Designing an antibody Fv against a bacterial DNA binding HTH domain-containing protein

The target is a bacterial DNA binding HTH domain-containing protein: MNAGFETLIDHLVQGGFFLEEAVEILEKGMIERVLRRAEGNQSEAAKGLGIHRNTLLRKMVEYGIDGKRPRSKPVGKAGSSGKASDVPVRSRRRA

The starting Fv, with its heavy chain (HC) and light chain (LC) each numbered sequentially: VH: EVQLQQSGAELVKPGASVKLSCTASGFDIKYVFIHWVKQRPEQGLEWIGRIFELFDYLKYDPKFQGKATITADTSSNTAYLQLSSLTSEDTAVYYCARGDPMAYWGQGTTLTVSS VL: DIVLTQSQKFMSTSVGDRVSVTCKASQNNIDRMAWYQQKPGQSPKALIYSATKRFSGVPDRFTGSGSGTDFTLTISNVQSEDLAEYFCQQAYKGLITFGGGTKLEIK

Modelled complex:
Amino acid sequence: MNAGFETLIDHLVQGGFFLEEAVEILEKGMIERVLRRAEGNQSEAAKGLGIHRNTLLRKMVEYGIDGKRPRSKPVGKAGSSGKASDVPVRSRRRA
Amino acid sequence: EVQLQQSGAELVKPGASVKLSCTASGFDIKYVFIHWVKQRPEQGLEWIGRIFELFDYLKYDPKFQGKATITADTSSNTAYLQLSSLTSEDTAVYYCARGDPMAYWGQGTTLTVSS
Amino acid sequence: DIVLTQSQKFMSTSVGDRVSVTCKASQNNIDRMAWYQQKPGQSPKALIYSATKRFSGVPDRFTGSGSGTDFTLTISNVQSEDLAEYFCQQAYKGLITFGGGTKLEIK
């Protein structure tokens, strides 16, 4: 068993995270990475995650995940944000 | 010994922004919740939000969405609270606190927003 | 949203008395209530967590009780140094809410 994973779980428990908060951290991390791999294509990301697109959209709003497509790679780093966000909801849960 | 040392009192004008700091000693802020709490005499304690840097986890009370921004810098072991578009309603003492329950509290920073 | 109501903003008592500070949550939820003491000019101090458990170093005369929506902090054998404001606090699904506070005066 990977000692690094056991250490992460220990931090979650000792930090006082609710189980739902810990699940949120994992889900948000997976959604962000799969969206990046799909270049922002929500339908492809949802397939990669094994969930319906409407479920993905709801979780993106809940977790404050920007649905904007990433910039093309070779372009130098922009530094600027894509704000798209939305938004205000980010204050509810954020990891 | 565990300590949270907050920055000094601030006097600022309405419409400005301010960034308050909370420096930890005796522990690493990366591995604990750090909270920010506002206190006005007539309104008691109001939780603003909390951050857990290891997991990039951040949560705000909805009342402070758009008003407050909580960040942390693990290299300086310091948490920050930025308040934007200041009004007289932001005049208060601001605390940082560690843990759940919040067993360790900073000494507070008085923010006065005045013309 | 969870609202915590401390219906008494002020209470007055005498040394040696027993006093109870109440806190009512707007929703029935898990019993993860905490209580804090704030003496004049000081930062808050944690007294109780998980509704009934005392934080280390807190005198036995401070007792937390209750469940569901109704929670109580009881101070038995009140001492003059118990002059403070008392706040309940709930942590539920990552949101933290404080009660409005109860100021205790000691005669």

All structures and binding outcomes here come from computation, not measurement.

1. Problem: If HC Y57N + LC R32N were made, would you expect a stronger or weaker binder than the starting Fv, our reference? Solution: Weaker, by prediction, so the reference stands. HC Tyr57 lies against target Phe17, Glu21 and Ile25 and hydrogen-bonds to Glu21, whereas the smaller Asn keeps only Ile25. LC Arg32 rests on target Phe18, which Asn scarcely reaches. The binder shifts, and a new hydrogen bond from the LC Gly94 backbone to target Glu21 apparently cannot repay the lost packing.

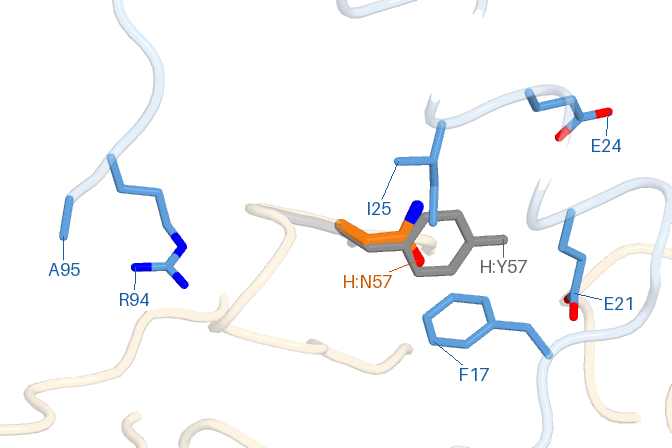
HC Y57N beside target Phe17, Glu21, Glu24 and Ile25, with the old side chain gray, the new one orange and target residues blue. Dashes in these pictures mark polar contacts in a single prediction; the text follows the consensus of the predictions, so the two can differ.

2. Problem: Would the HC D100R + HC A103D design outcompete the reference for the target? Solution: Yes, it is predicted to, and it becomes the reference. HC Asp100 only grazes target Gly15 and Gly16. The long, positive Arg hydrogen-bonds to the target's Gly16 backbone, lies against Phe18 and forms a salt bridge with Glu21. HC position 103 makes no lasting contact either way, so Arg100 is the likelier cause, though the swaps are not separated. As the binder shifts, LC Arg32 pairs with target Glu20, while HC Phe33 leaves target Gly15, LC Ile30 leaves target Phe18, and HC Tyr57 loses its hydrogen bond.

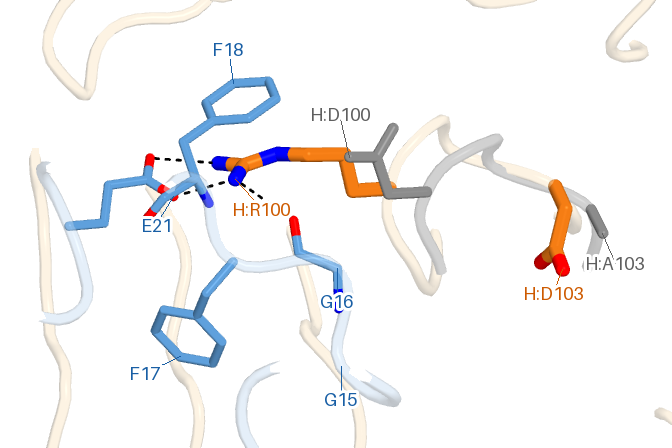
HC D100R + HC A103D with target Gly15, Gly16, Phe17, Phe18 and Glu21.

3. Problem: How does HC I29V + LC R32H + LC L95P + LC I96V compare with the reference in predicted affinity? Solution: It outperforms the reference and replaces it, carrying all four swaps forward. LC His32 stays against target Phe18 but gives up Arg's salt bridge to target Glu20, and LC Ala91 loses its packing against that same ring. The other swapped positions have no stable contact with the target before or after. The contacts do not explain this gain.

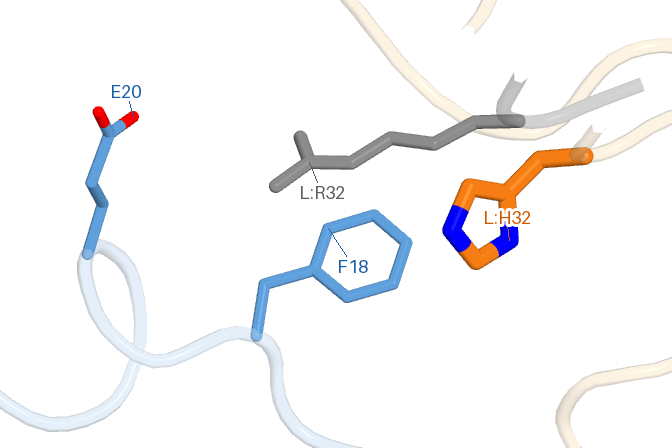
LC R32H with target Phe18 and Glu20.

4. Problem: Weaker or stronger: the binder with LC I30L + LC A51I? Solution: Neither; predicted binding is about the same, and the reference is kept. These positions, in the first and second LC binding loops, do not engage the target with either side chain, which probably explains their tolerance.

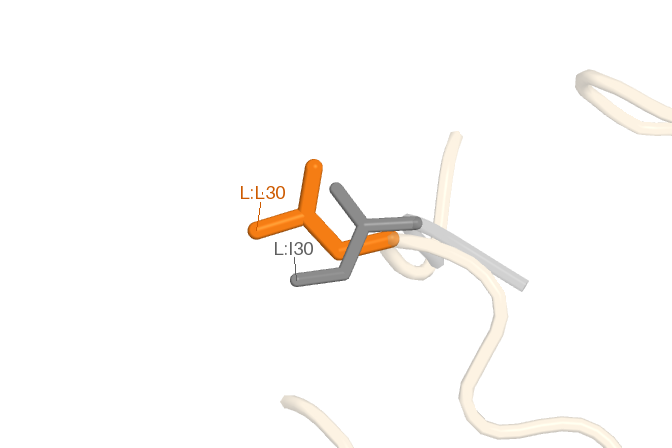
LC I30L, with the old binder laid onto the new pose and no target residue near enough to draw.

5. Problem: Tighter or looser binding after HC F33L + HC R100P? Solution: Far looser, as modelled, so both swaps are dropped. In the reference, HC Phe33 meets target Phe17, and HC Arg100 holds target Gly16, Phe18 and Glu21. The design cannot be placed reliably, so its contacts are unknown. Plausibly, Leu is a poor substitute for an aromatic ring, and Pro offers neither Arg's charge nor its reach.

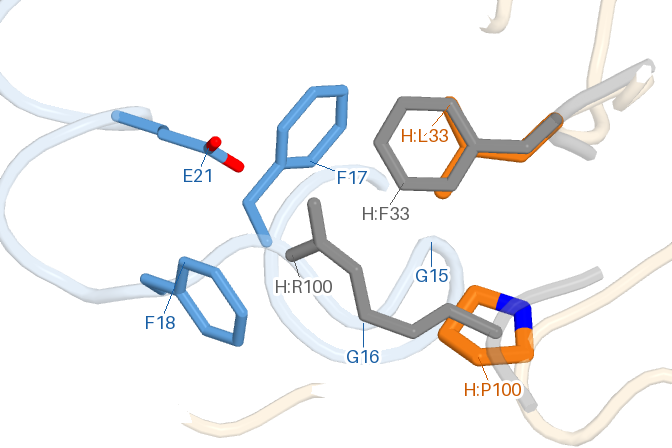
HC R100P + HC F33L with target Gly16, Phe17, Phe18 and Glu21.

6. Problem: Is it correct to say that HC R100E + LC I30G + LC M33L + LC A91N outperforms the reference? Solution: No; it is predicted to underperform by a wide margin. HC Glu100 merely brushes target Gly15 and Gly16, its negative charge cannot pair with target Glu21, and the binder shifts. LC positions 30 and 33 stay off the target, while LC position 91 still just skims target Phe18. Losing Arg is the most visible cost, though the LC swaps may add to it.

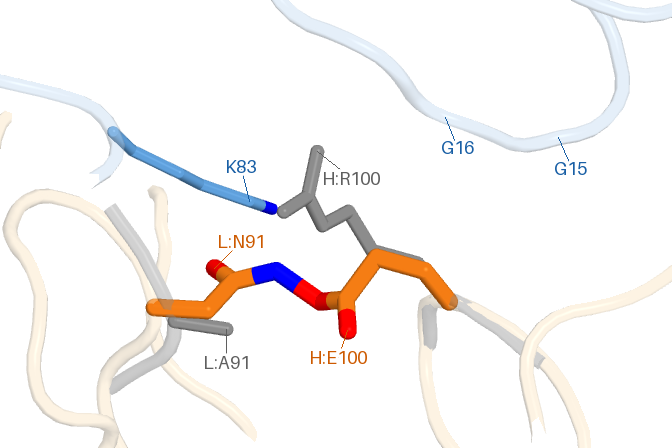
HC R100E + LC A91N with target Gly15, Gly16 and Lys83, the old binder laid onto the new pose.

7. Problem: If HC Y57F + HC K59Y + HC R100D + LC Y92M were made, would you call the result stronger or weaker? Solution: Much weaker in prediction, with no dependable bound structure. The swaps remove the positive charges that pair HC Lys59 with target Glu24 and HC Arg100 with target Glu21, a likely penalty against this acidic helix. HC position 57 keeps a ring but loses its hydroxyl, and LC Tyr92 has only a glancing contact with target Phe18 to lose.

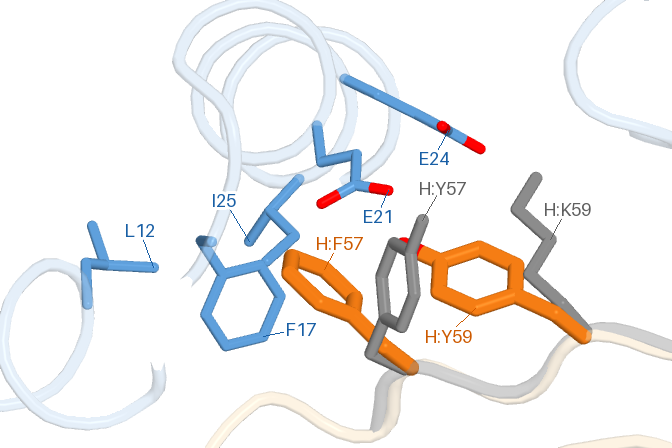
HC Y57F + HC K59Y laid onto the reference pose, with target Phe17, Glu21, Glu24 and Ile25.

8. Problem: Would HC F33V + HC L54V + HC R100T + LC P95L outcompete the reference? Solution: No, it is expected to lose heavily, and its position on the target is uncertain. Val shortens both HC Phe33, which meets target Phe17, and HC Leu54, which meets target His11. Thr cannot supply the salt bridge of HC Arg100, and LC Pro95 has no regular target partner. Lost reach and charge may both matter.

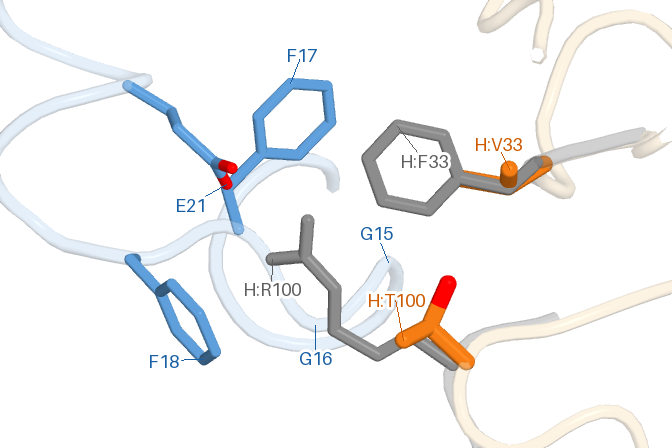
HC R100T + HC F33V laid onto the reference pose, with target Gly16, Phe17, Phe18 and Glu21.

9. Problem: How does the affinity of HC F33V + HC D56G + HC R100T + LC H32R compare with the reference? Solution: It is computed to fall far short, and no trustworthy pose emerges. HC Asp56 has no lasting contact in the reference, and both His and Arg at LC position 32 have rested on target Phe18. Suspicion therefore falls on HC F33V + HC R100T, shared with design 8, though neither swap is isolated.

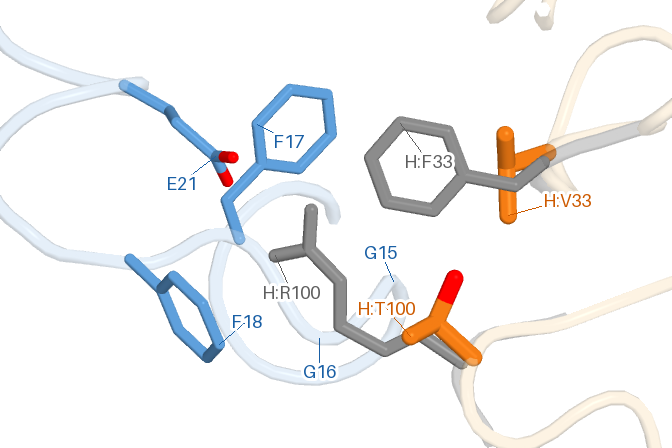
HC R100T + HC F33V overlaid on the reference pose, near target Gly15 through Phe18 and Glu21.

10. Problem: Weaker or stronger: the binder with HC F33Y + HC R50N + LC H32T + LC Y92M? Solution: Far weaker, the prediction says. HC Arg50 forms a salt bridge with target Glu21, whereas Asn falls out of contact. LC Thr32 only skims target Phe18, where His sat firmly, and LC position 92 remains marginal. In the shifted pose, HC Tyr33 keeps target Phe17 and hydrogen-bonds to Glu21, and HC Tyr57 hydrogen-bonds to target Glu24. These neutral bonds seem unable to replace the lost charge pair and packing.

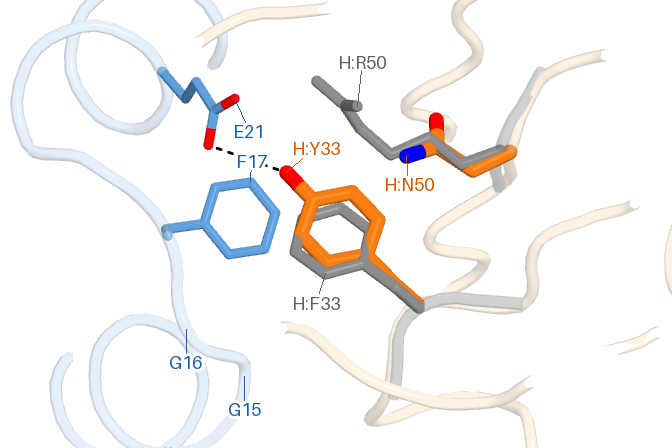
HC F33Y + HC R50N with target Gly15, Gly16, Phe17 and Glu21.

11. Problem: Tighter or looser binding after HC L54I + HC F55N + HC Y57F + HC K59R? Solution: Much looser by prediction, without a reliable placement. All four swaps lie in the second HC binding loop, where Phe55 nestles among target Leu8, His11, Leu12, Phe17 and Ile25. Small, polar Asn is a poor match for that largely hydrophobic patch. It is the leading suspect, although the three conservative swaps may contribute.

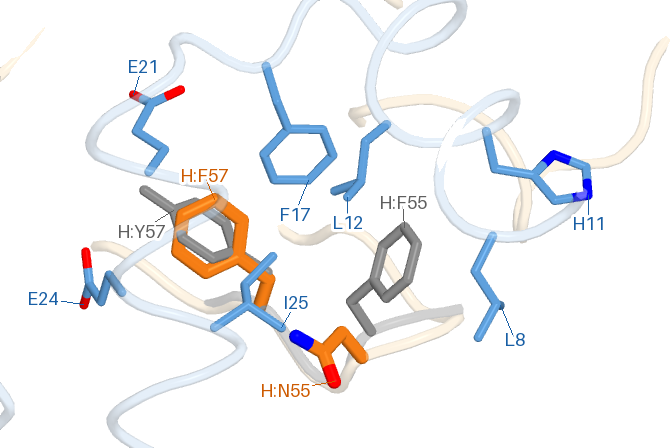
HC F55N + HC Y57F laid onto the reference pose, with target Leu8, His11, Leu12, Phe17, Glu21 and Ile25.

12. Problem: Is it correct to say that HC Y31E + HC F55H binds better than the reference? Solution: No; its modelled binding is far worse. HC Tyr31 leans on target His11, which Glu hardly reaches. HC His55 hydrogen-bonds to target His11 and keeps Leu12, Phe17 and Ile25, but loses Leu8. The binder also shifts, bringing HC Asp56 near the like-charged target Glu32. Thinner packing, a more polar ring and repulsion could all play a part.

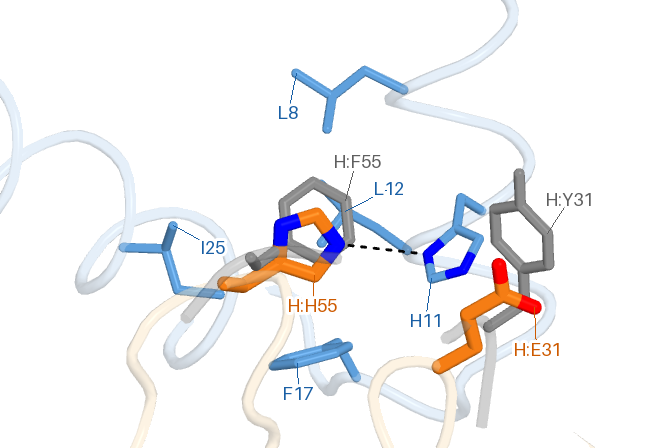
HC F55H + HC Y31E with target Leu8, His11, Leu12, Phe17 and Ile25.

13. Problem: If HC Y31K + HC R100P were made, would you expect a stronger or weaker binder? Solution: A much weaker one is predicted. Lys removes the ring that lies against target His11, and Pro removes the side chain that holds target Gly16, Phe18 and Glu21. As with the same Pro swap in design 5, the pose is too uncertain to reveal new contacts, so these losses are only a likely explanation.

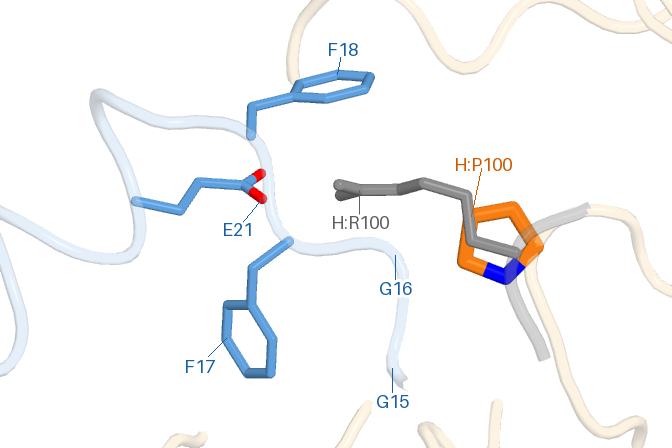
HC R100P laid onto the reference pose, with target Gly16, Phe18 and Glu21.

14. Problem: Would HC Y31L + HC F55W outcompete the reference? Solution: No, it is predicted to lose. HC Leu31 still meets target His11. HC Trp55 keeps target Leu8, Leu12, Phe17 and Ile25 but lets go of His11. Preserving hydrophobic character may be why the loss is smaller than in design 12, which changes the same positions, while the bulkier Trp may fit less neatly than Phe.

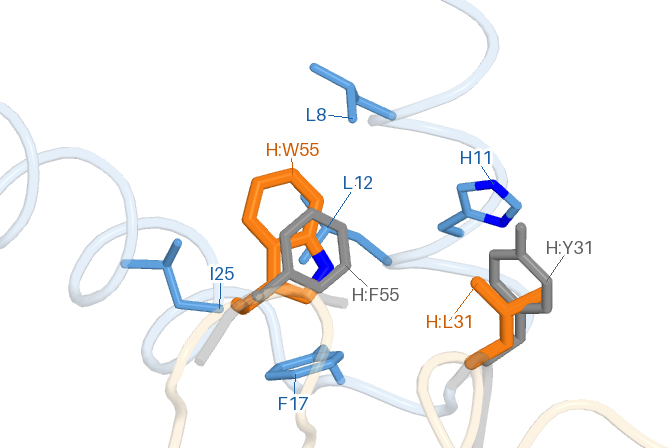
HC F55W + HC Y31L with target Leu8, His11, Leu12, Phe17 and Ile25.

15. Problem: How does HC R100E + LC A51V compare with the reference in expected affinity? Solution: It falls short. HC Glu100 trades Arg's hydrogen bond, packing and salt bridge for a faint touch on target Gly15 and Gly16, although HC Tyr57 regains its hydrogen bond to target Glu21. LC position 51 stays off the target and tolerates a swap in design 4, so the loss probably comes from HC R100E.

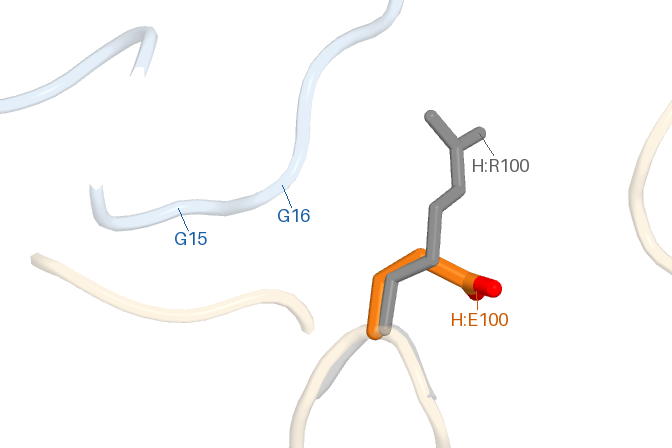
HC R100E with target Gly15 and Gly16, the old binder laid onto the new pose.

16. Problem: Weaker or stronger: the binder with HC F33I + HC F55V + HC Y57A + HC K59I? Solution: Far weaker as computed, with no convincing pose. Three aromatic rings around target Phe17 give way to smaller aliphatic groups, and target Glu24 loses its Lys partner. Hydrophobicity alone appears insufficient without suitable size, shape and charge.

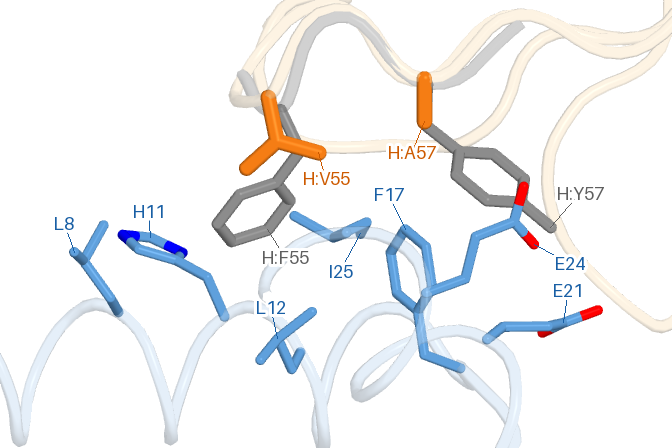
HC F55V + HC Y57A laid onto the reference pose, with target Leu8, Leu12, Phe17, Glu21, Glu24 and Ile25.

The best overall is design 3, which carries HC I29V + HC D100R + HC A103D + LC R32H + LC L95P + LC I96V. It is predicted to bind far better than the starting Fv, with moderate confidence in its modelled interface.

Its sequence: VH: EVQLQQSGAELVKPGASVKLSCTASGFDVKYVFIHWVKQRPEQGLEWIGRIFELFDYLKYDPKFQGKATITADTSSNTAYLQLSSLTSEDTAVYYCARGRPMDYWGQGTTLTVSS VL: DIVLTQSQKFMSTSVGDRVSVTCKASQNNIDHMAWYQQKPGQSPKALIYSATKRFSGVPDRFTGSGSGTDFTLTISNVQSEDLAEYFCQQAYKGPVTFGGGTKLEIK

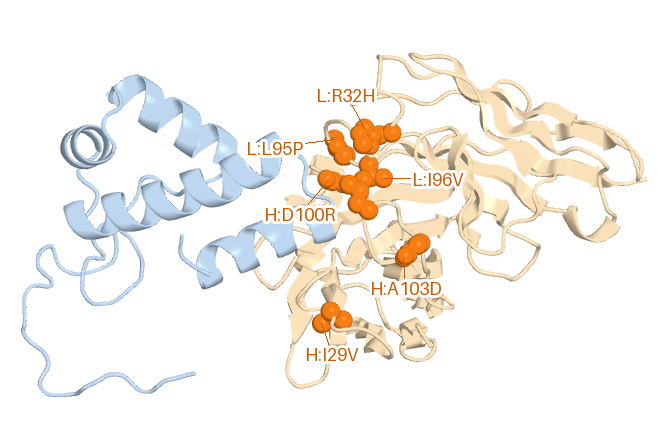
The whole final complex, with the target pale blue, the binder pale orange and side chains that differ from the start as orange spheres.

The predictions favor a binder that covers the target's hydrophobic patch with aromatic rings. HC Phe55 sits among target Leu8, His11, Leu12, Phe17 and Ile25, and HC Phe33, Phe52 and Tyr57 join it around target Phe17. HC Tyr31 and Leu54 cover target His11, while LC His32 covers target Phe18. The neighboring acidic residues call for long, positive side chains: HC Arg50 and Arg100 for target Glu21, and HC Lys59 for target Glu24.

Because the swaps come in groups, each single-position preference is an inference. HC Arg100 has the most support, since every design that replaces it is predicted to bind less well. The predictions favor keeping it, and avoiding acidic residues, Pro or Thr there, neutral replacements for the other salt bridge partners, and small or more polar side chains in place of the HC aromatic rings.